# A nanobody against a colicin D immunity protein

The starting design is a nanobody (VHH) that rests mainly on its CDR2 and CDR3 loops against the helices of its target, a Colicin D immunity protein domain-containing protein from Pseudomonadota. All structures and binding outcomes here are computed predictions, not laboratory measurements.

Target sequence: MVRSELIYCIEQFLDKKDISKKNANNIEFLLENLELKQEFVDNIILMLASYAPGGGEYMYNEDQVANELKKLLKNL

Starting design: QVQLVESGGGLVQAGGSLRLSCAASGFTSSPYAMAWFRRAPGKEREFVAAIGRLGYYAYYADSVKGRFTISRDHAKNTVSLQMNSLRPEDTAVYYCAAVVEPSPDFEDEEDYDYWGQGTRVTVSA

Co-folded model of the target and the binder:
Amino acid sequence: MVRSELIYCIEQFLDKKDISKKNANNIEFLLENLELKQEFVDNIILMLASYAPGGGEYMYNEDQVANELKKLLKNL
Amino acid sequence: QVQLVESGGGLVQAGGSLRLSCAASGFTSSPYAMAWFRRAPGKEREFVAAIGRLGYYAYYADSVKGRFTISRDHAKNTVSLQMNSLRPEDTAVYYCAAVVEPSPDFEDEEDYDYWGQGTRVTVSA
């Protein structure tokens, strides 16, 4: 029920106010703590774990993560 | 000077639809959340729906889930409530509310700092 911290952190990422690895890790942690038993959530958690600002070899970039986070917010 | 002005209320038959709008002005920064609450005759004001700052996250009271849709306009600071499959128990004065600073809960009326004067919705059997 209480999801406001998760929503805030995601919106900071989407607004590009905080695209740091630290914020991505925090979003991952908050999502895990909600224990949502849905495959698309698990996939987003894995994407966050493989994220780096600007991307890189075997790493998702902020735009790829943002697209999935938008879908997540719409389905919460 | 912050102002919230609701519109779109009226009389409608059960099973019908209405769309409420809330025009917000005077905010120096986009509100963290905007919400609709309602007060039925003889009852306490209750949460209906809330929407996050960017318009992606929406949260609904169980009693309206699947029938009502909250949305936030790209033109900013305008929130709408599309009400479908209306029932007589949806009869109430509907209030728009907003909070600028992040708060721990979207559904607690105590967390909202700004309120409109309300718009009346009557659903006839």

Residues are numbered sequentially along each chain. In CDR2, Arg53 forms a salt bridge with target Asp15, Leu54 lies against target Glu11 and Leu14, and Tyr56 and Tyr57 cover a largely nonpolar patch that includes target Ile7, Leu14 and Leu73. CDR3 gathers around target Ser4, Ile7 and Tyr8, joined by Tyr32 of CDR1. Each step mutates the running best, initially this design.

## CDR3 around target Ser4

Step 1. Binder Pro104 makes a backbone hydrogen bond to target Ser4. What does Pro104Phe do?

Result: Predicted binding is much stronger, and the variant becomes the running best. Phe104 keeps the bond and also presses against Ser4, which probably explains the gain. Binder Pro102 replaces Tyr32 and Ser103 in bonding to Ser4, and binder Tyr57 reaches target Val2.

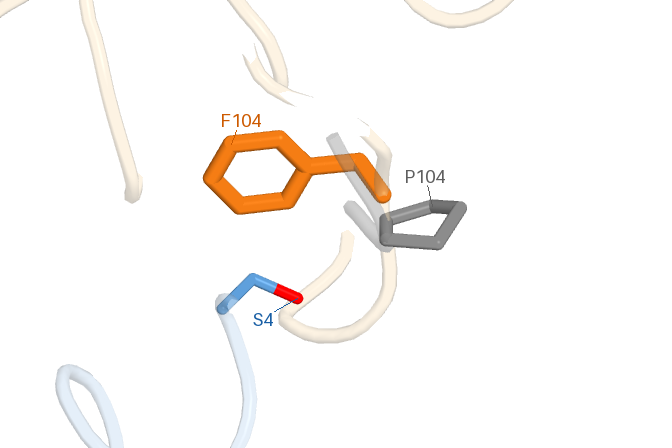
Pro104Phe beside target Ser4, with the old side chain gray, the new one orange and the target blue. Here and below, any dashes link polar atoms that lie close in one sampled model; the text follows the consensus of the predictions, so the two can differ.

Step 2. Binder Phe104 both bonds to and rests on target Ser4. How does Phe104Leu fare?

Result: It is predicted to bind far worse, so Phe104 stays. Leucine retains the backbone bond but not the packing, and other contacts go too, including binder Tyr57 against target Val2. A flat ring seems to fit where a branched chain does not.

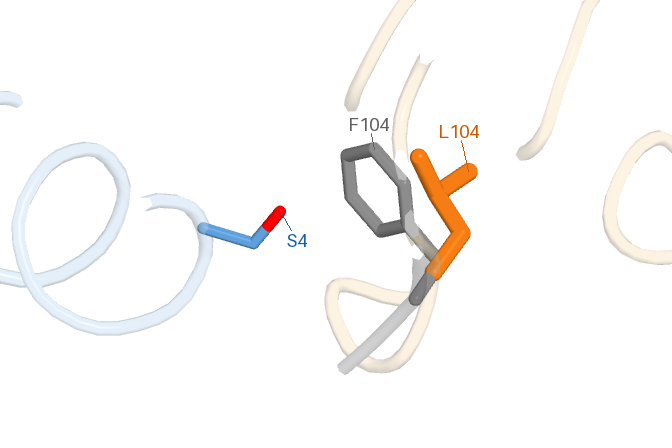
Phe104Leu beside target Ser4.

Step 3. Binder Pro102 lies against target Tyr8 and hydrogen-bonds through its backbone to Ser4. What follows from Pro102Asn?

Result: The mutation is predicted to be harmless but no improvement, and Pro102 stays. Asparagine still meets Tyr8 but loses the Ser4 bond, suggesting that this bond is dispensable.

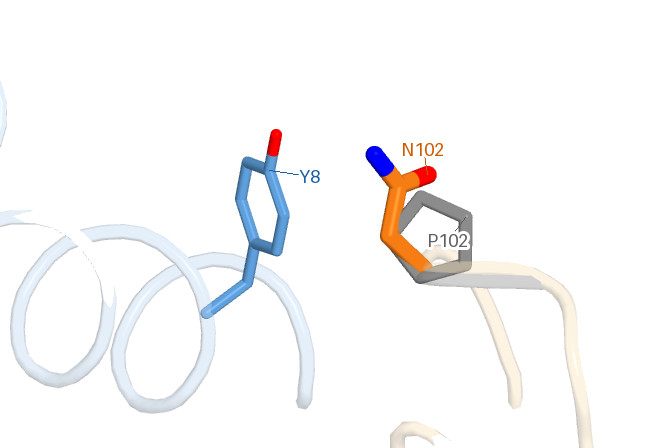
Pro102Asn beside target Tyr8.

Step 4. Binder Phe106 sits against target Ser4 and Ile7. What happens with Phe106Leu?

Result: Predicted affinity is much lower, and Phe106 is retained. Leucine touches target Val2 instead of Ser4 and Ile7. The smaller side chain probably cannot cover the helix surface as the ring does.

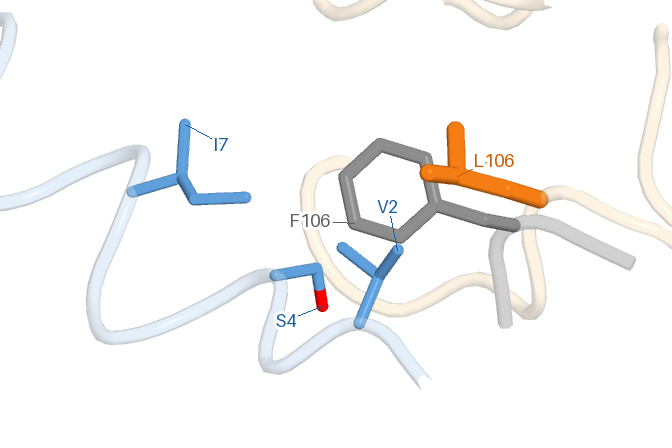
Phe106Leu with target Val2, Ser4 and Ile7.

## CDR2 at target Glu11 and Leu14

Step 5. Binder Leu54 nestles among target Glu11, Leu14 and Asp15, with a backbone hydrogen bond to Glu11. What is the effect of Leu54His?

Result: It is expected to reduce affinity sharply and is dropped. The variant cannot be placed reliably, so its contacts are unknown. A polar ring may be a poor partner for nonpolar Leu14.

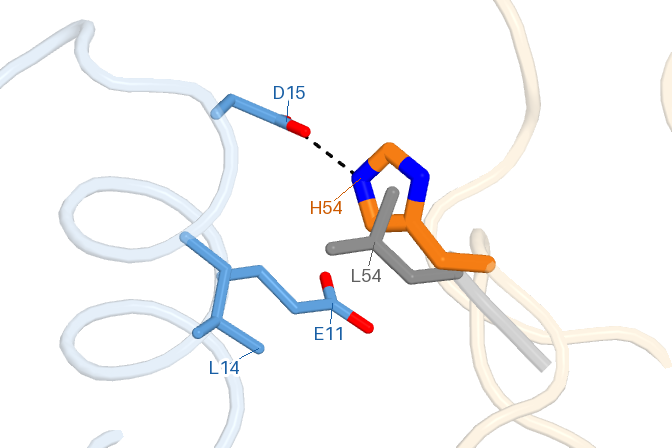
Leu54His with target Glu11, Leu14 and Asp15.

## CDR3 and the target's N-terminus

Step 6. Binder Glu107 has no consistent contact with the target. Does Glu107Asp matter?

Result: It is predicted to be helpful and joins the running best. Asp107 lies against target Met1. Since the charge is unchanged, the likely benefit is the fit of a side chain one carbon shorter.

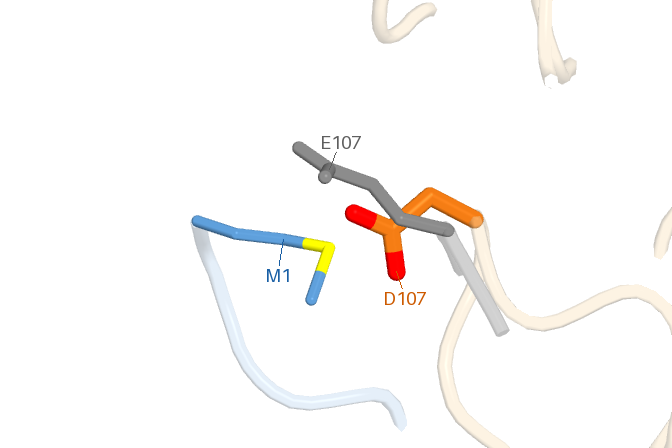
Glu107Asp beside target Met1.

Step 7. With Asp107 in place, binder Phe104 still bonds to and leans on target Ser4. What does Phe104Leu do in this setting?

Result: Predicted binding is again far weaker, and Phe104 stays. Leucine keeps only the backbone bond. Binder Ser103 gains a bond to Ser4 as Pro102 loses one, and binder Tyr57 leaves target Val2. The ring may help seat the wider interface.

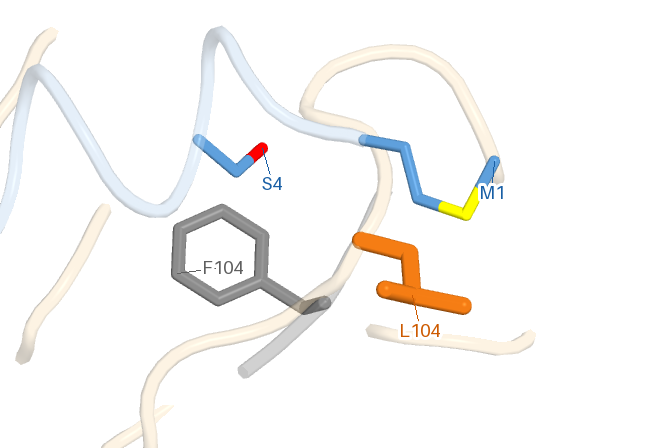
Phe104Leu with target Met1 and Ser4.

## CDR2 and the base of CDR3

Step 8. Binder Tyr56 spans target Leu14, Lys70, Leu73 and Lys74. How does Tyr56Gln compare?

Result: The variant is predicted to bind much worse and is set aside. Its position on the target is too uncertain to assign contacts. Glutamine presumably lacks the broad face that tyrosine offers to leucines and the hydrocarbon stems of lysines.

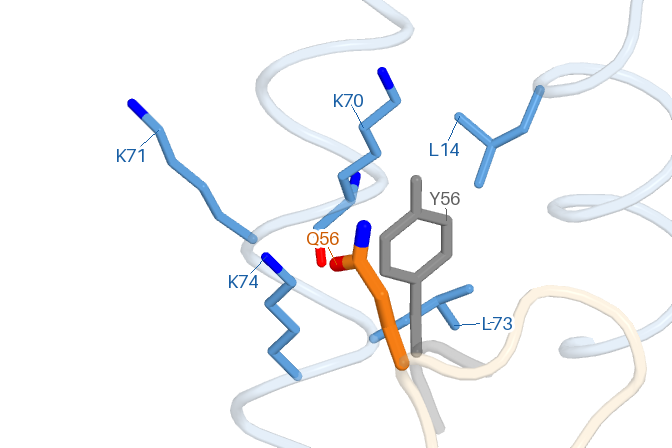
Tyr56Gln, overlaid on the earlier design's pose, with target Leu14, Lys70, Lys71, Leu73 and Lys74.

Step 9. Binder Val99, at the base of CDR3, makes no lasting target contact. What comes of Val99Ile?

Result: Predicted affinity is lower, so Val99 remains. Isoleucine makes no steady contact either, and binder Pro102 loses its bond to target Ser4. That loss is tolerated in step 3, so the contacts do not explain this outcome.

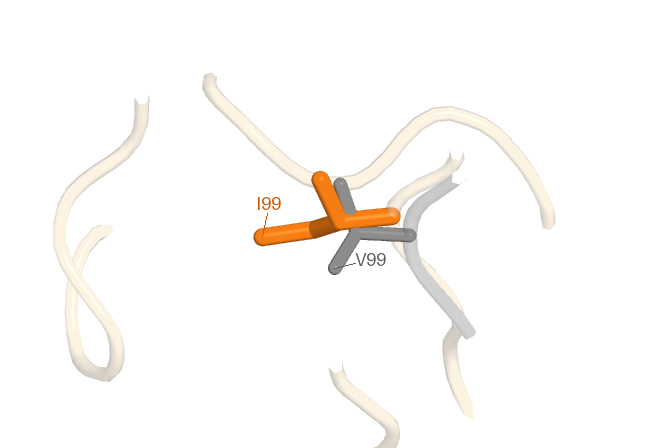
Val99Ile, with no target residue near enough to draw.

Step 10. Binder Arg53 touches target Glu11, bonds to it through the backbone, and pairs with Asp15, though it lies near the like charge of target Lys17. What does Arg53Tyr bring?

Result: It is predicted to be harmful and is not kept. Tyrosine holds the backbone bond and meets target Tyr8, but the salt bridge disappears, and binder Tyr56 trades target Lys70 and Leu73 for Glu11. These losses apparently outweigh any relief from repulsion.

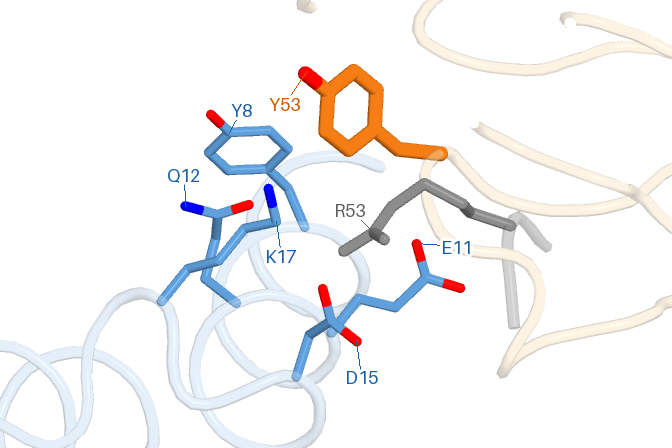
Arg53Tyr with target Tyr8, Glu11, Gln12, Asp15 and Lys17.

Step 11. Binder Gly52 only grazes target Glu11. How does Gly52Ala fare?

Result: It is expected to enhance affinity and is carried forward. Alanine merely brushes target Ile7 and Glu11, so contacts explain little. Its methyl group may fill a small gap or make CDR2 less flexible.

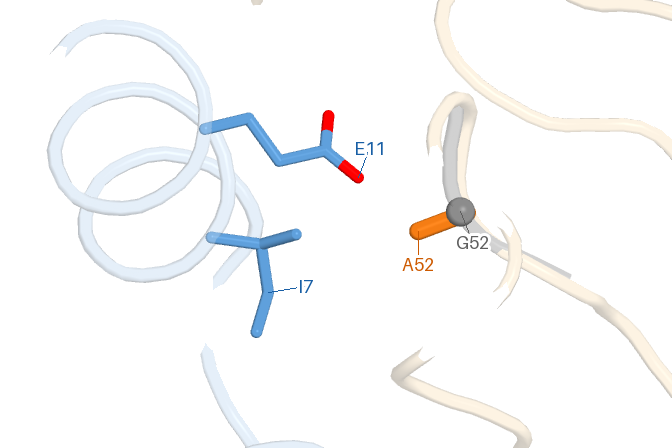
Gly52Ala with target Ile7 and Glu11.

## Around target Met1 and Ser4

Step 12. Binder Asp107 rests against target Met1. What happens with Asp107Val?

Result: Predicted binding is about the same, and Asp107 stays. Valine also touches Met1, although binder Asp105 no longer does. A negative charge at 107 therefore seems unnecessary.

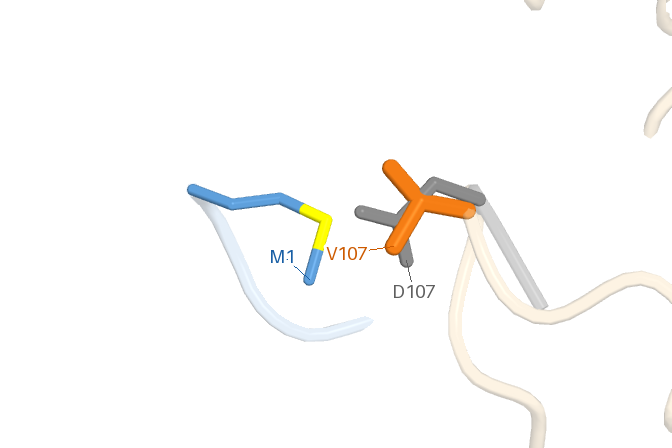
Asp107Val beside target Met1.

Step 13. Binder Phe104 meets target Ser4 through packing and a backbone bond. What is the effect of Phe104Ala?

Result: The variant is predicted to bind worse, so Phe104 remains. Ala104 leaves Ser4 and forms a backbone-to-backbone hydrogen bond with target Met1, while binder Tyr57 and Tyr59 lose target Val2 and Met1, respectively. The new bond, which leucine lacks, may partly offset the missing ring.

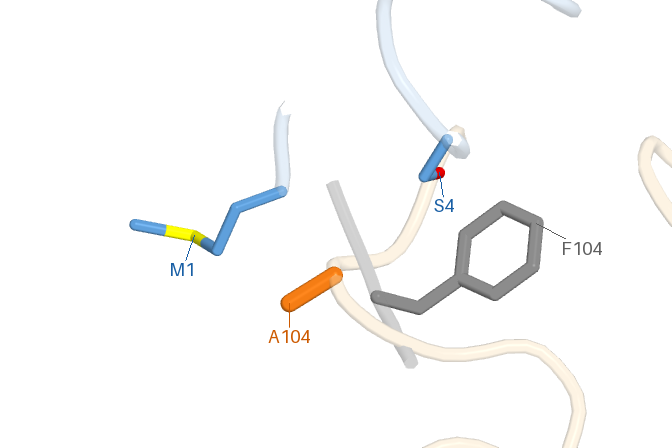
Phe104Ala with target Met1 and Ser4.

Step 14. Binder Tyr59, in CDR2, leans on target Met1. Does Tyr59Val matter?

Result: Predicted affinity is essentially unchanged, and the running best keeps Tyr59. Valine preserves the Met1 contact, while binder Asp105 loses its own. This position does not appear to need a ring.

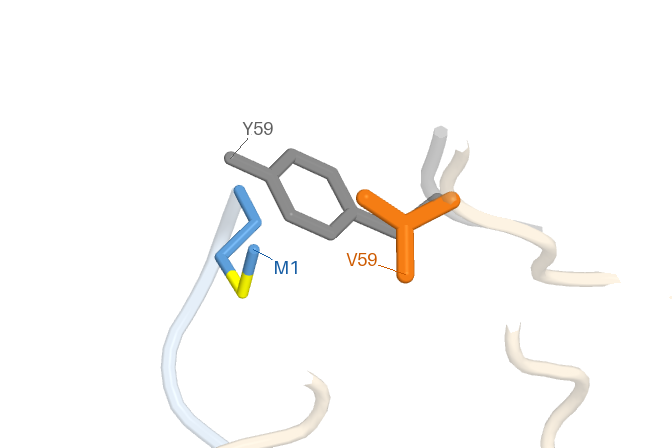
Tyr59Val beside target Met1.

Step 15. Binder Asp107 still contacts target Met1. What does Asp107Ile do?

Result: It is predicted to be harmless, with no gain, and is not adopted. Isoleucine touches Met1, and binder Asp105 again lets go. Aspartate, valine and isoleucine all branch nearer the backbone than glutamate, so shape may be what counts.

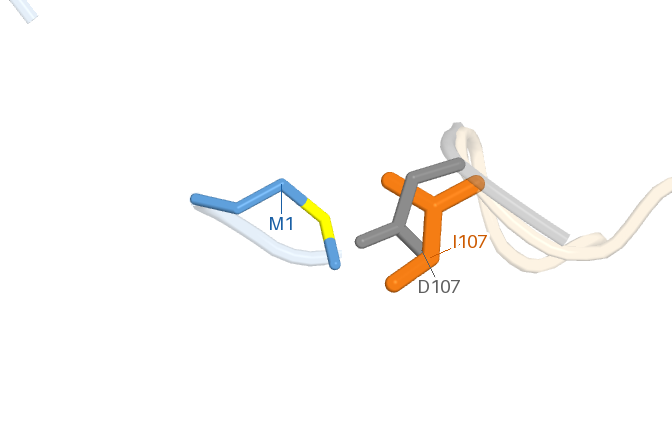
Asp107Ile beside target Met1.

Step 16. Binder Phe106 covers target Ser4 and Ile7. How does Phe106Thr compare?

Result: Predicted binding is much weaker, and Phe106 stays. Threonine loses both contacts and only skims target Met1, while binder Arg53 loses a salt bridge it now makes with target Glu11. As with leucine, a smaller side chain probably leaves this patch poorly covered.

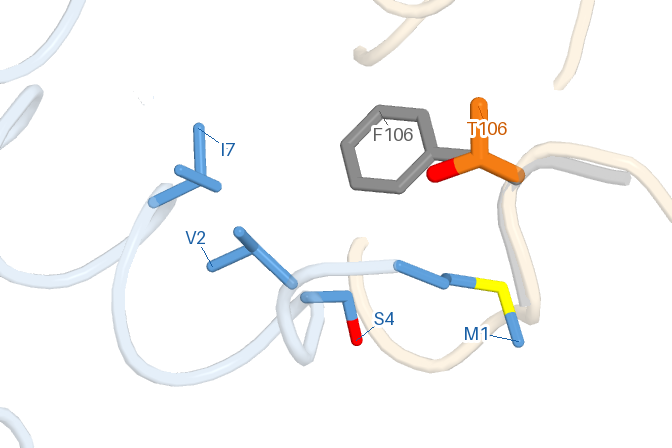
Phe106Thr with target Met1, Val2, Ser4 and Ile7.

## CDR2 at the acidic patch

Step 17. Binder Arg53, close to target Lys17, forms salt bridges with target Glu11 and Asp15 and a backbone bond to Glu11. What follows from Arg53His?

Result: It is expected to reduce affinity, so Arg53 is retained. Only the backbone bond survives. Histidine is shorter and mostly uncharged, so, like tyrosine, it probably cannot replace arginine's pairing with the acids.

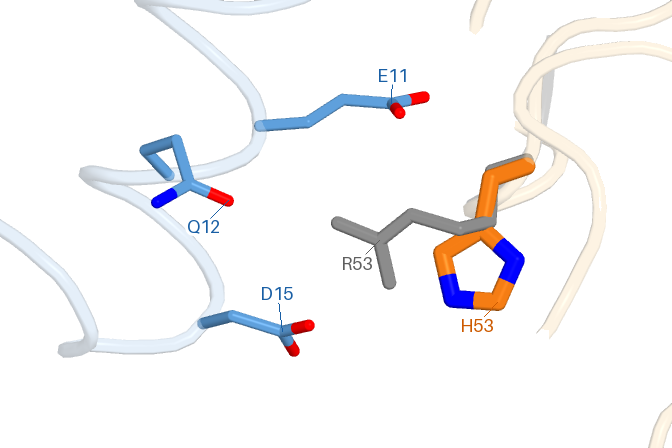
Arg53His with target Glu11, Gln12 and Asp15.

## The whole interface

The best design overall carries Gly52Ala + Pro104Phe + Glu107Asp and is predicted to bind far better than the start.

Final design: QVQLVESGGGLVQAGGSLRLSCAASGFTSSPYAMAWFRRAPGKEREFVAAIARLGYYAYYADSVKGRFTISRDHAKNTVSLQMNSLRPEDTAVYYCAAVVEPSFDFDDEEDYDYWGQGTRVTVSA

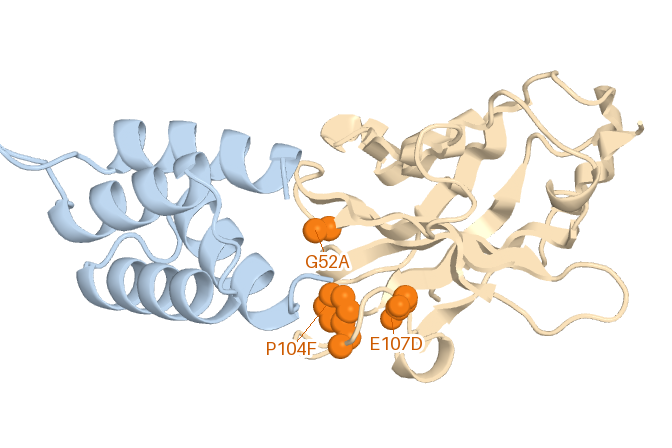
The final complex, with the target pale blue, the binder pale orange and the side chains that differ from the start as orange spheres.

The predictions favor aromatic rings at three binder positions: Phe104 against target Ser4, Phe106 over target Ser4 and Ile7, and Tyr56 across target Leu14, Lys70, Leu73 and Lys74. In CDR2 they also favor nonpolar Leu54 beside target Leu14, a long, positive Arg53 for target Glu11 and Asp15, and alanine over glycine at 52.

The edge at target Met1 is more tolerant. Aspartate, valine and isoleucine serve about equally at binder position 107, as do tyrosine and valine at 59. Beside target Tyr8, binder position 102 accepts proline or asparagine.

The predictions argue against trading the three rings for smaller side chains, even hydrophobic leucine at 104 or 106. They also disfavor histidine at 54, losing the charge at 53, the longer glutamate at 107 and the bulkier isoleucine at 99.